Substitutions in a nanobody directed at a Limosilactobacillus head-tail connector protein

The target was the head-tail connector protein from Limosilactobacillus.

Target sequence: MADEQQISTEDMLDYLNLDETPENKAVVDVTLKASQSWLQSAINENLSASVLNADDDYITAVKALASAMFYDRTLANGVPLGVKMLITILQGRYDKWPNNQNIKDSDTKPTNSKM

Starting nanobody sequence: QVQLVESGGGLVQAGGSLRLSCAASGRTGFLAAMGWFRQAQGKEREFVATIVTLSDRTYYTNSVKGRFTISRDDATNTVYLQMNSLKPEDTAIYYCAAPGYSGSPDTRTASSYQYWGQGTQVTVSS

Predicted complex (target, then binder):
């Protein structure tokens, strides 16, 4: 069984090689939470945090997106390509999650009905 | 600061179609999502559709699924809502919304969105 992993603000500060000042903690905390939240929505909003935090590709995507947003809050240079590639992989992995628990998943999942 | 401007509303007969547009301007570099909400007279604002910009994954309220399609043009920071098979109960003011940088995880909840347009009226006659 895969180990559940949850990125803390302190872990992210270490990843970014930043001092643990109140200012750095505040910015990193907000950026990390936002990255986790929007990646969940990008992959599948029905996933629980425990499922995602056990997935190393998700954790890698969170670190990469949070890093990009820390140094470029508006992402003026766009979302990193590596993050987009990980999202595609994760979408494929979790496309039907948790479909086996609910026959009505077609009512809650996006269709490929783009204009 | 982000400014959102809706357009494309109007009067249409039941069964008809409308396309709403929402142009984002200002400091718009990254918007995690863009969504549509609507408010009928005397009712609370309700979720219609959201597109997550990281992946273009879309979410819809059940009453519009199969009839409405949300889409996005990244080059112009514009989101569209194609509304087909319109019904009188779709009559409402339609609002475009976008989250802030410290956004909430819930794409379907109005409180997750910091920026709002002024709305465009859609009226569907029977």
């Amino acid at each position: 069984m895969a180990d559940e992993q949850q990125i803390s603000t302190e872990d992210m500060l270490d990843y970014l090689n930043l001092d643990e000042t109140p200012e750095n903690k505040a910015v990193v905390d907000v950026t990390l939470k936002a990255s986790q939240s929007w990646l969940q929505s990008a992959i599948n909003e029905n996933l629980s945090a425990s499922v995602l935090n056990a997935d190393d590709d998700y954790i890698t995507a969170v670190k990469a997106l949070a890093s990009a947003m820390f140094y470029d809050r508006t992402l003026a240079n766009g979302v990193p390509l590596g993050v987009k590639m990980l999202i595609t992989i994760l979408q494929g992995r979790y496309d039907k999650w948790p479909n086996n628990q609910n026959i009505k998943d077609s009512d809650t999942k996006p269709t490929n009905s783009k204009m | 600061q982000v400014q959102l401007v809706e357009s494309g509303g109007g009067l249409v007969q039941a069964g008809g179609s409308l396309r709403l547009s929402c142009a984002a301007s200002g400091r718009t570099g990254f918007l995690a999502a863009m969504g549509w909400f609507r408010q009928a007279q005397g009712k609370e604002r309700e979720f219609v559709a959201t597109i997550v910009t990281l992946s273009d994954r879309t979410y819809y309220t059940n009453s519009v699924k199969g009839r409405f399609t949300i889409s996005r043009d990244d080059a112009t920071n514009t989101v569209y809502l194609q509304m087909n098979s319109l019904k009188p109960e779709d009559t409402a003011i339609y609002y475009c919304a976008a989250p802030g940088y410290s956004g909430s995880p819930d794409t379907r909840t109005a409180s997750s969105y910091q920026y709002w347009g002024q709305g465009t009226q859609v009226t569907v006659s029977s």

However plausible they may seem, the structures and binding effects described here were computed, not measured.

The first mutant, F30M+A110P, probably bound more tightly than the starting design, according to the prediction. In the binder's CDR1, F30 had rested against target L75 and V79 and shared a backbone hydrogen bond with T74, whereas M30 simply lay against T74. Binder position 110 made no lasting contact as either residue. The pose shifted, and binder Y101 left target R73 for W38 and L75, gaining a backbone hydrogen bond to W38. This rearrangement may explain the gain, although neither substitution could be credited alone. Both were carried forward in the running best.

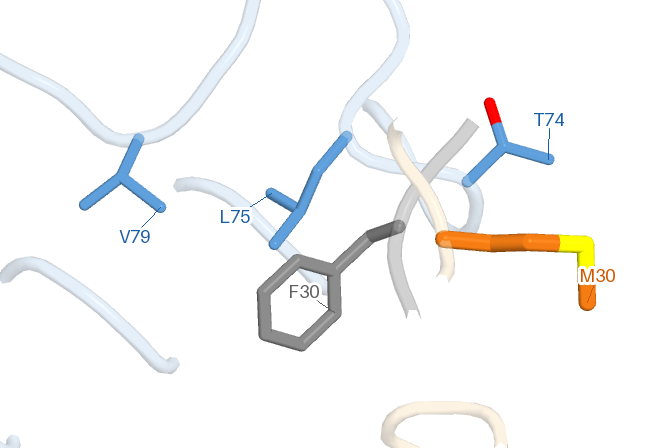
Close-up of F30M, with the old side chain in gray, the new one in orange and target T74, L75 and V79 in blue. The close-ups each come from a single predicted structure, whose polar contacts are dashed; the text goes by what most predictions agree on, which may be fewer bonds.

The G103A mutant's predicted binding fell far below that of the running best. G103, in the binder's CDR3, had only grazed target W38, yet the alanine mutant could not be placed reliably on the target. The loop may have needed glycine's small size or backbone freedom, and glycine was kept.

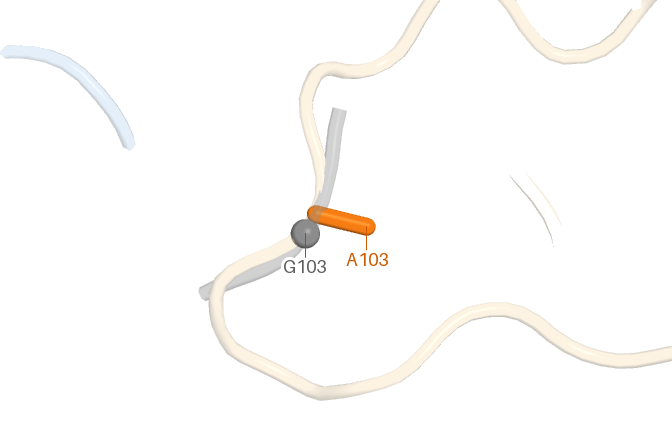
G103A, with the mutant overlaid on the earlier pose and no target residue near enough to be drawn.

For Y101F, the computed outcome was a binder on par with the running best. Phenylalanine preserved this CDR3 residue's backbone hydrogen bond to target W38 and its packing against W38 and L75, suggesting that the tyrosine hydroxyl contributed little. The running best was unchanged.

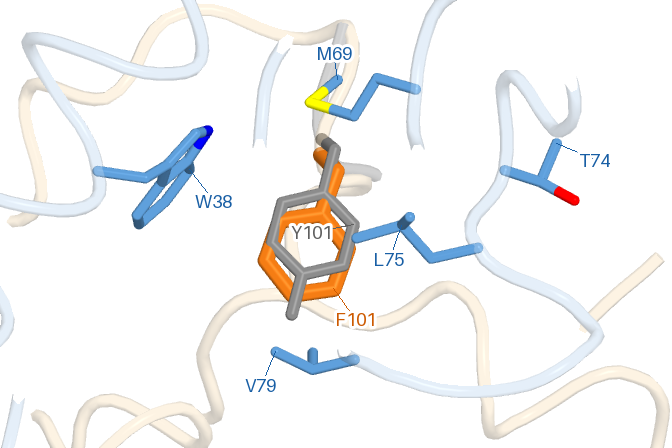
Y101F beside target W38, M69, T74, L75 and V79.

M30F+S55N was expected to leave the binder attached far less tightly, and was discarded. Binder M30 had touched target T74, while S55 in CDR2 had hydrogen-bonded to the backbone of target A42 and lain against A42 and Q91. No dependable pose emerged. Because the starting design had accommodated F30, the larger asparagine was the likelier cause, although the pair did not isolate it.

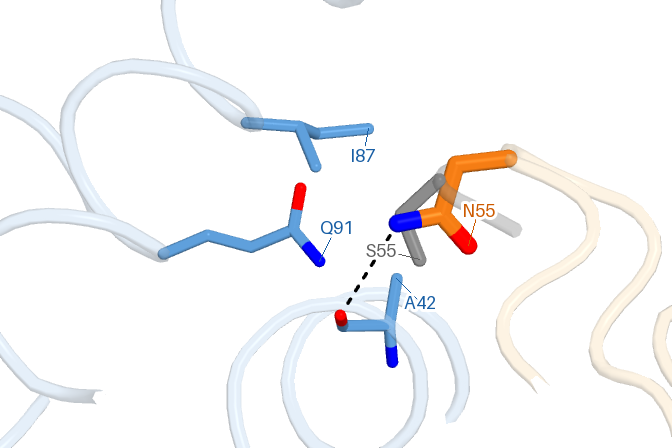
S55N beside target A42, I87 and Q91.

The M30S+Y101L mutant underperformed the running best in modelled binding and was set aside. Binder S30 still reached target T74, but L101 lay against target R73 and T74, giving up the tyrosine's contacts with W38 and L75. A flat aromatic ring may have suited that hydrophobic surface better than a branched chain, though the serine could also have contributed.

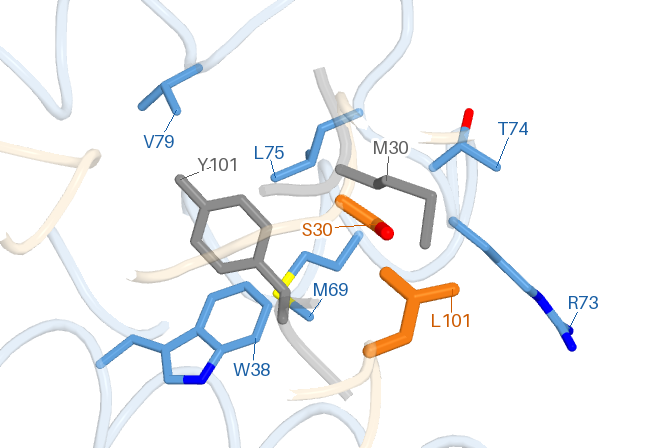
Y101L and M30S with target W38, M69, R73, T74, L75 and V79.

For R57L, the predicted result was a much looser binder than the running best. In the binder's CDR2, R57 had lain along target A42 and N44, hydrogen-bonded to the I43 backbone and formed a salt bridge with D95. Leucine could supply neither polar interaction, which plausibly explained why no convincing complex was found. Arginine was retained.

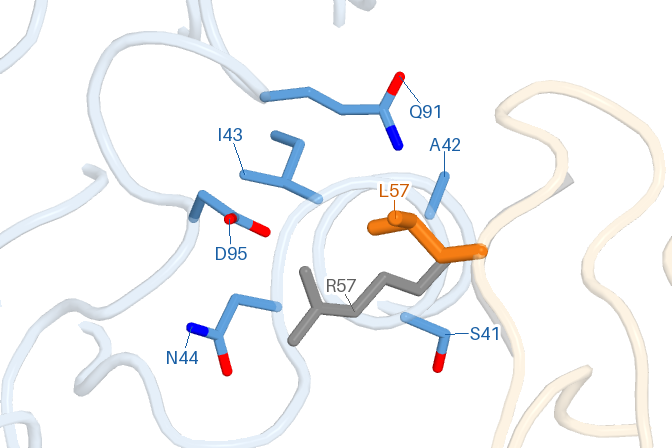
R57L overlaid on the earlier pose, with target residues including A42, I43, N44 and D95.

G100D probably tightened binding, by the prediction, and the mutant became the running best. Both glycine and aspartate at this CDR3 position made only marginal contact with target W38, so the contacts did not explain the improvement.

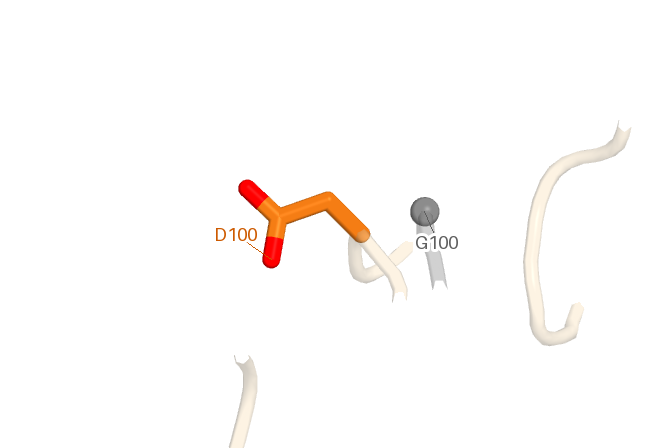
G100D, with no target residue near enough to be drawn.

The V52I mutant's computed binding paralleled that of the running best. Like valine, isoleucine at this CDR2 position sat against target S41 and A42, so there appeared to be room for an extra carbon. Elsewhere, binder A33 lost contact with target W38, binder L54 with target L39, and binder M30 gave up a backbone hydrogen bond it then had with target T74. The running best kept valine.

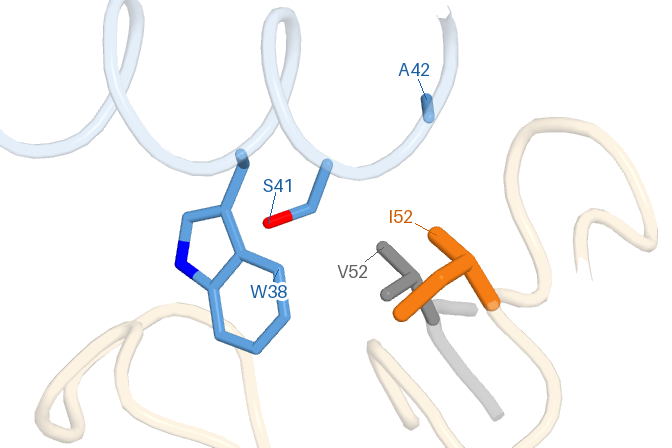
V52I beside target W38, S41 and A42.

With L54M+D100Q, the modelled outcome was a binder far looser than the running best. L54, in the binder's CDR2, had occupied a hydrophobic patch formed by target W38, L39, A42 and V79, whereas binder D100 only brushed W38. The mutant had no reliable pose and was dropped. Flexible methionine may have filled the patch less well, but removing the beneficial aspartate could also have mattered.

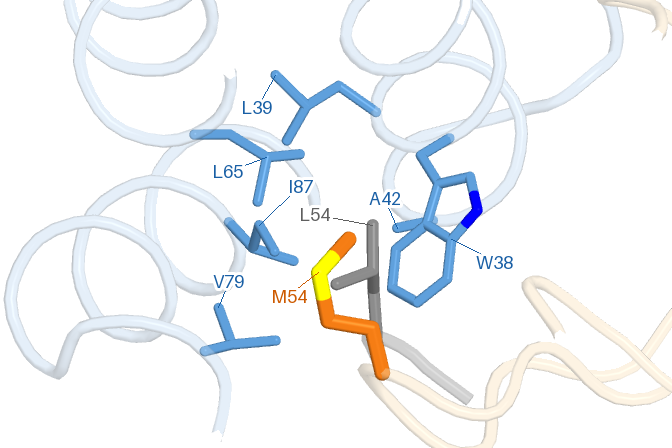
L54M among target W38, L39, A42, L65, V79 and I87.

L54F+S55I was predicted to weaken binding greatly and was not kept. It enlarged neighbouring CDR2 residues that had both touched target A42, and removed the serine hydroxyl that presumably bonded to the A42 backbone. Crowding and loss of that bond were both plausible causes, but there was no trustworthy pose to distinguish them.

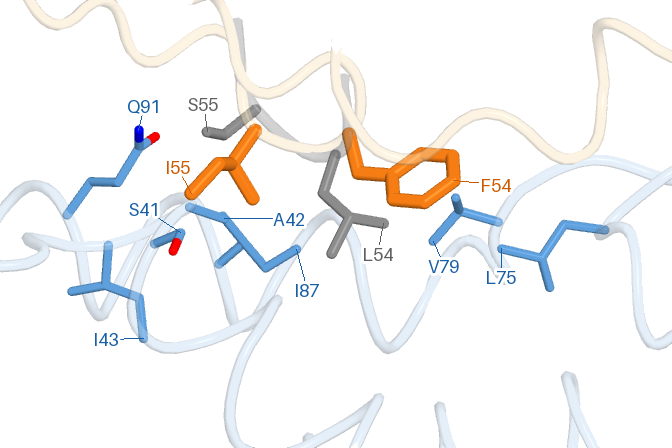
L54F and S55I overlaid on the earlier pose, with target residues including A42, V79, I87 and Q91.

The G29Y+R108Y mutant's expected binding lagged far behind the running best, and it was rejected. G29 in the binder's CDR1 had skimmed target T74, L75 and A76, while R108 in CDR3 had formed a salt bridge with target E45. The mutant's placement was uncertain. Tyrosine could not reproduce the charge pairing, although added bulk at position 29 might also have been responsible.

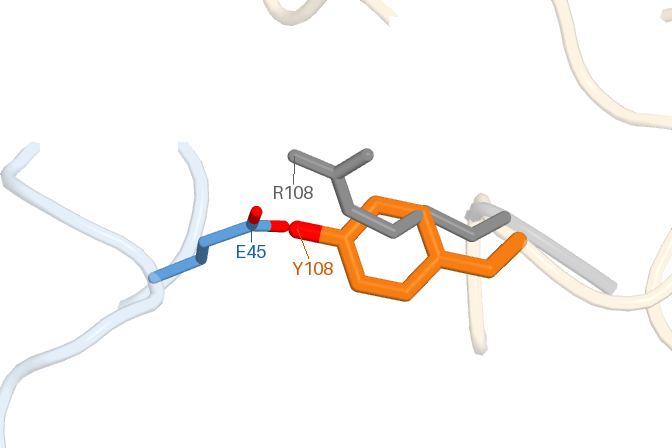
R108Y overlaid on the earlier pose, with target E45.

For V52T+S104N, the computed result was a much weaker binder, with no well-defined pose. Binder V52 had contacted target S41 and A42, and S104 in CDR3 had scarcely reached target W38. Threonine resembles valine in shape, so its hydroxyl may have been unwelcome at a largely nonpolar contact, but the asparagine's effect could not be separated. Neither substitution was retained.

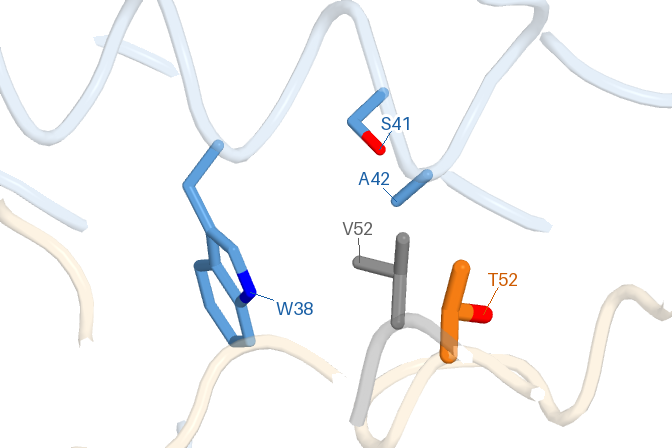
V52T beside target W38, S41 and A42.

A32P+V52A probably left the binder holding the target far less tightly, as modelled, and was abandoned. In the binder's CDR1, P32 kept alanine's contact with target W38. Binder A52, however, hardly reached target S41 and A42, while binder L54 and R57 lost contact with target L39 and A42, respectively. The shorter side chain may have loosened CDR2, though proline could also have strained CDR1.

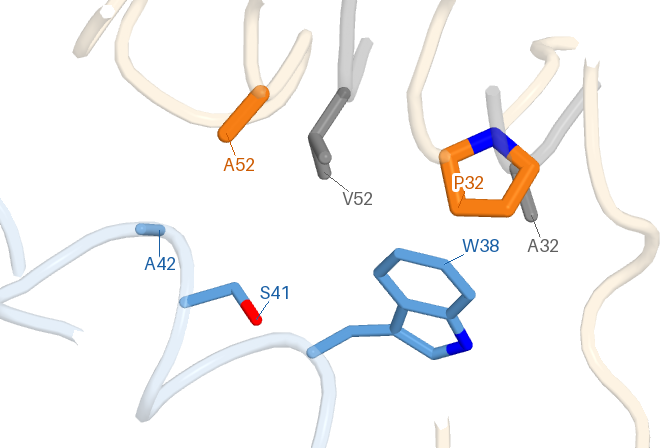
V52A and A32P with target W38, S41 and A42.

The A32G+Y101F mutant outperformed the running best in predicted binding and replaced it. Binder G32 largely withdrew from target W38, while F101 kept the tyrosine's packing against target W38, M69 and L75 without the backbone hydrogen bond to W38. Binder L54 and T107 also lost contact with target L39 and W38, respectively. These losses did not explain the gain. Since Y101F alone had been neutral in an earlier background, the glycine or the combination may have been responsible.

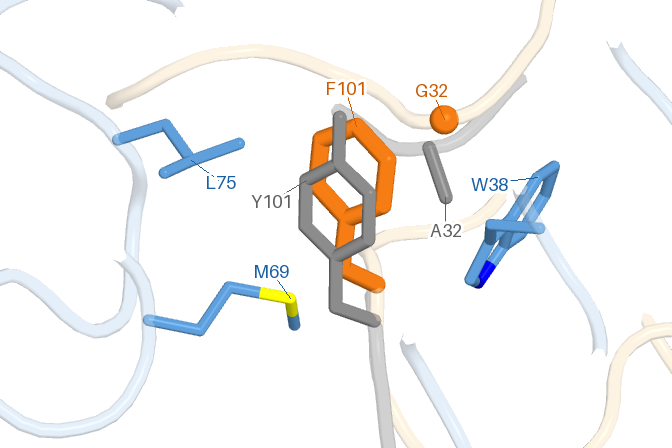
Y101F and A32G with target W38, M69 and L75.

For V52I+P99I, the modelled outcome was a binder tighter than the running best, and both substitutions were carried forward. Binder I52 stayed against target S41 and A42 but lacked the W38 contact that valine had by then acquired. In CDR3, I99 lay against target W38, as proline had. New backbone hydrogen bonds joined binder S55 to target Q91 and binder F101 to target R73. V52I alone had been neutral earlier, so replacing the rigid proline may have helped the loops settle, although P99I was never tested separately.

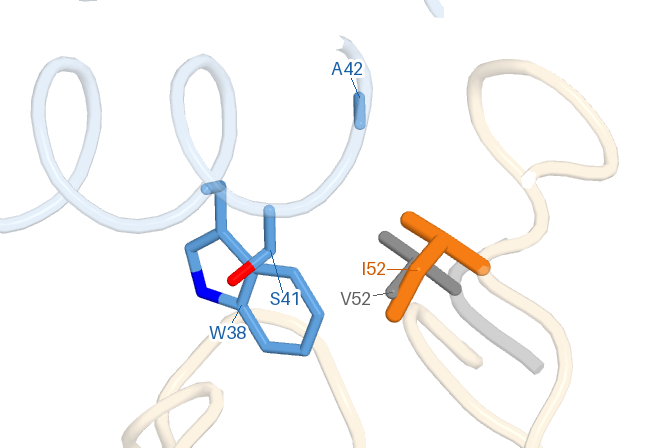
V52I with target W38, S41 and A42.

S55L was computed to leave the binder far less tightly bound, and was rejected. Binder L55 lay against target K84 and I87, forfeiting serine's hydrogen bonds with A42 and Q91. Binder I52 gained contact with target W38, but binder R57 lost target N44 and binder F101 lost its bond to target R73. The new packing apparently did not compensate for losing a small polar residue beside A42.

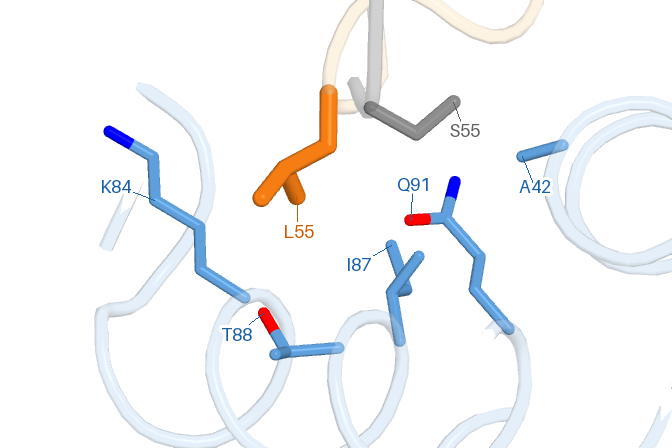
S55L among target A42, K84, I87, T88 and Q91.

The S55D mutant's predicted binding fell far short of the running best, and no credible pose was obtained. Unlike the binder's serine, a charged aspartate could not donate a hydrogen bond to the backbone carbonyl of target A42. Together with the asparagine, isoleucine and leucine mutants, this suggested a need for both small size and a hydrogen-bond donor. Serine was kept.

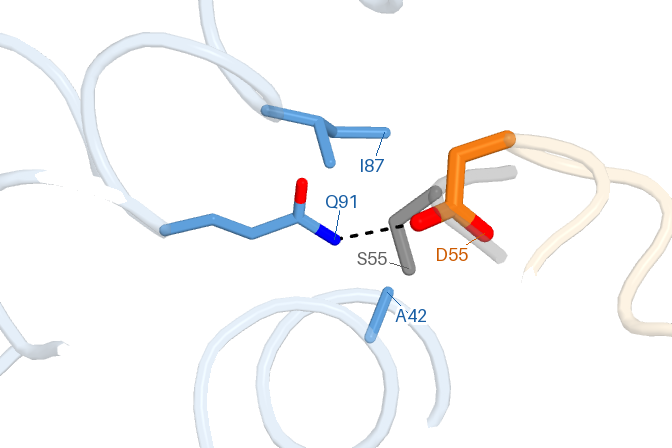
S55D beside target A42, I87 and Q91.

The best design overall carried F30M+A32G+V52I+P99I+G100D+Y101F+A110P. It was predicted to bind far better than the starting nanobody, and its interface was modelled with confidence.

Final sequence: QVQLVESGGGLVQAGGSLRLSCAASGRTGMLGAMGWFRQAQGKEREFVATIITLSDRTYYTNSVKGRFTISRDDATNTVYLQMNSLKPEDTAIYYCAAIDFSGSPDTRTPSSYQYWGQGTQVTVSS

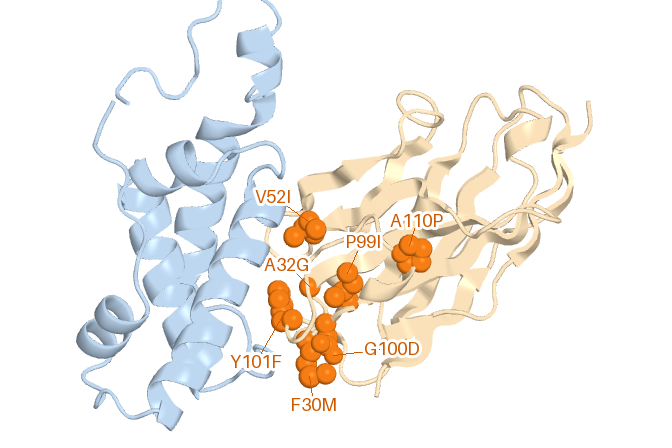
The whole final complex, with the target in pale blue, the binder in pale orange and side chains that differ from the start as orange spheres.

Taken together, the predictions favored a binder that surrounded target W38 with nonpolar side chains, supplied here by A33, L54, I99, F101 and P105. At binder position 101, either phenylalanine or tyrosine spanned target W38, M69 and L75. Valine or isoleucine at binder position 52 covered target S41 and A42, and binder M30 met target T74. Polar contacts bordered this core: binder S55 bonded to the backbone of target A42, binder Y59 to the backbones of target S41 and E45, and binder R57 and R108 paired with target D95 and E45, respectively. Aspartate was also favored at binder position 100, for no evident structural reason.

Within the binder, the predictions most clearly disfavored replacing S55 with a larger hydrophobic or acidic residue, exchanging R57 for leucine, and adding even a methyl group at G103. On the weaker evidence of paired substitutions, they also argued against a smaller or polar residue at position 52, methionine or phenylalanine at 54, leucine at 101, and loss of the positive charge at 108.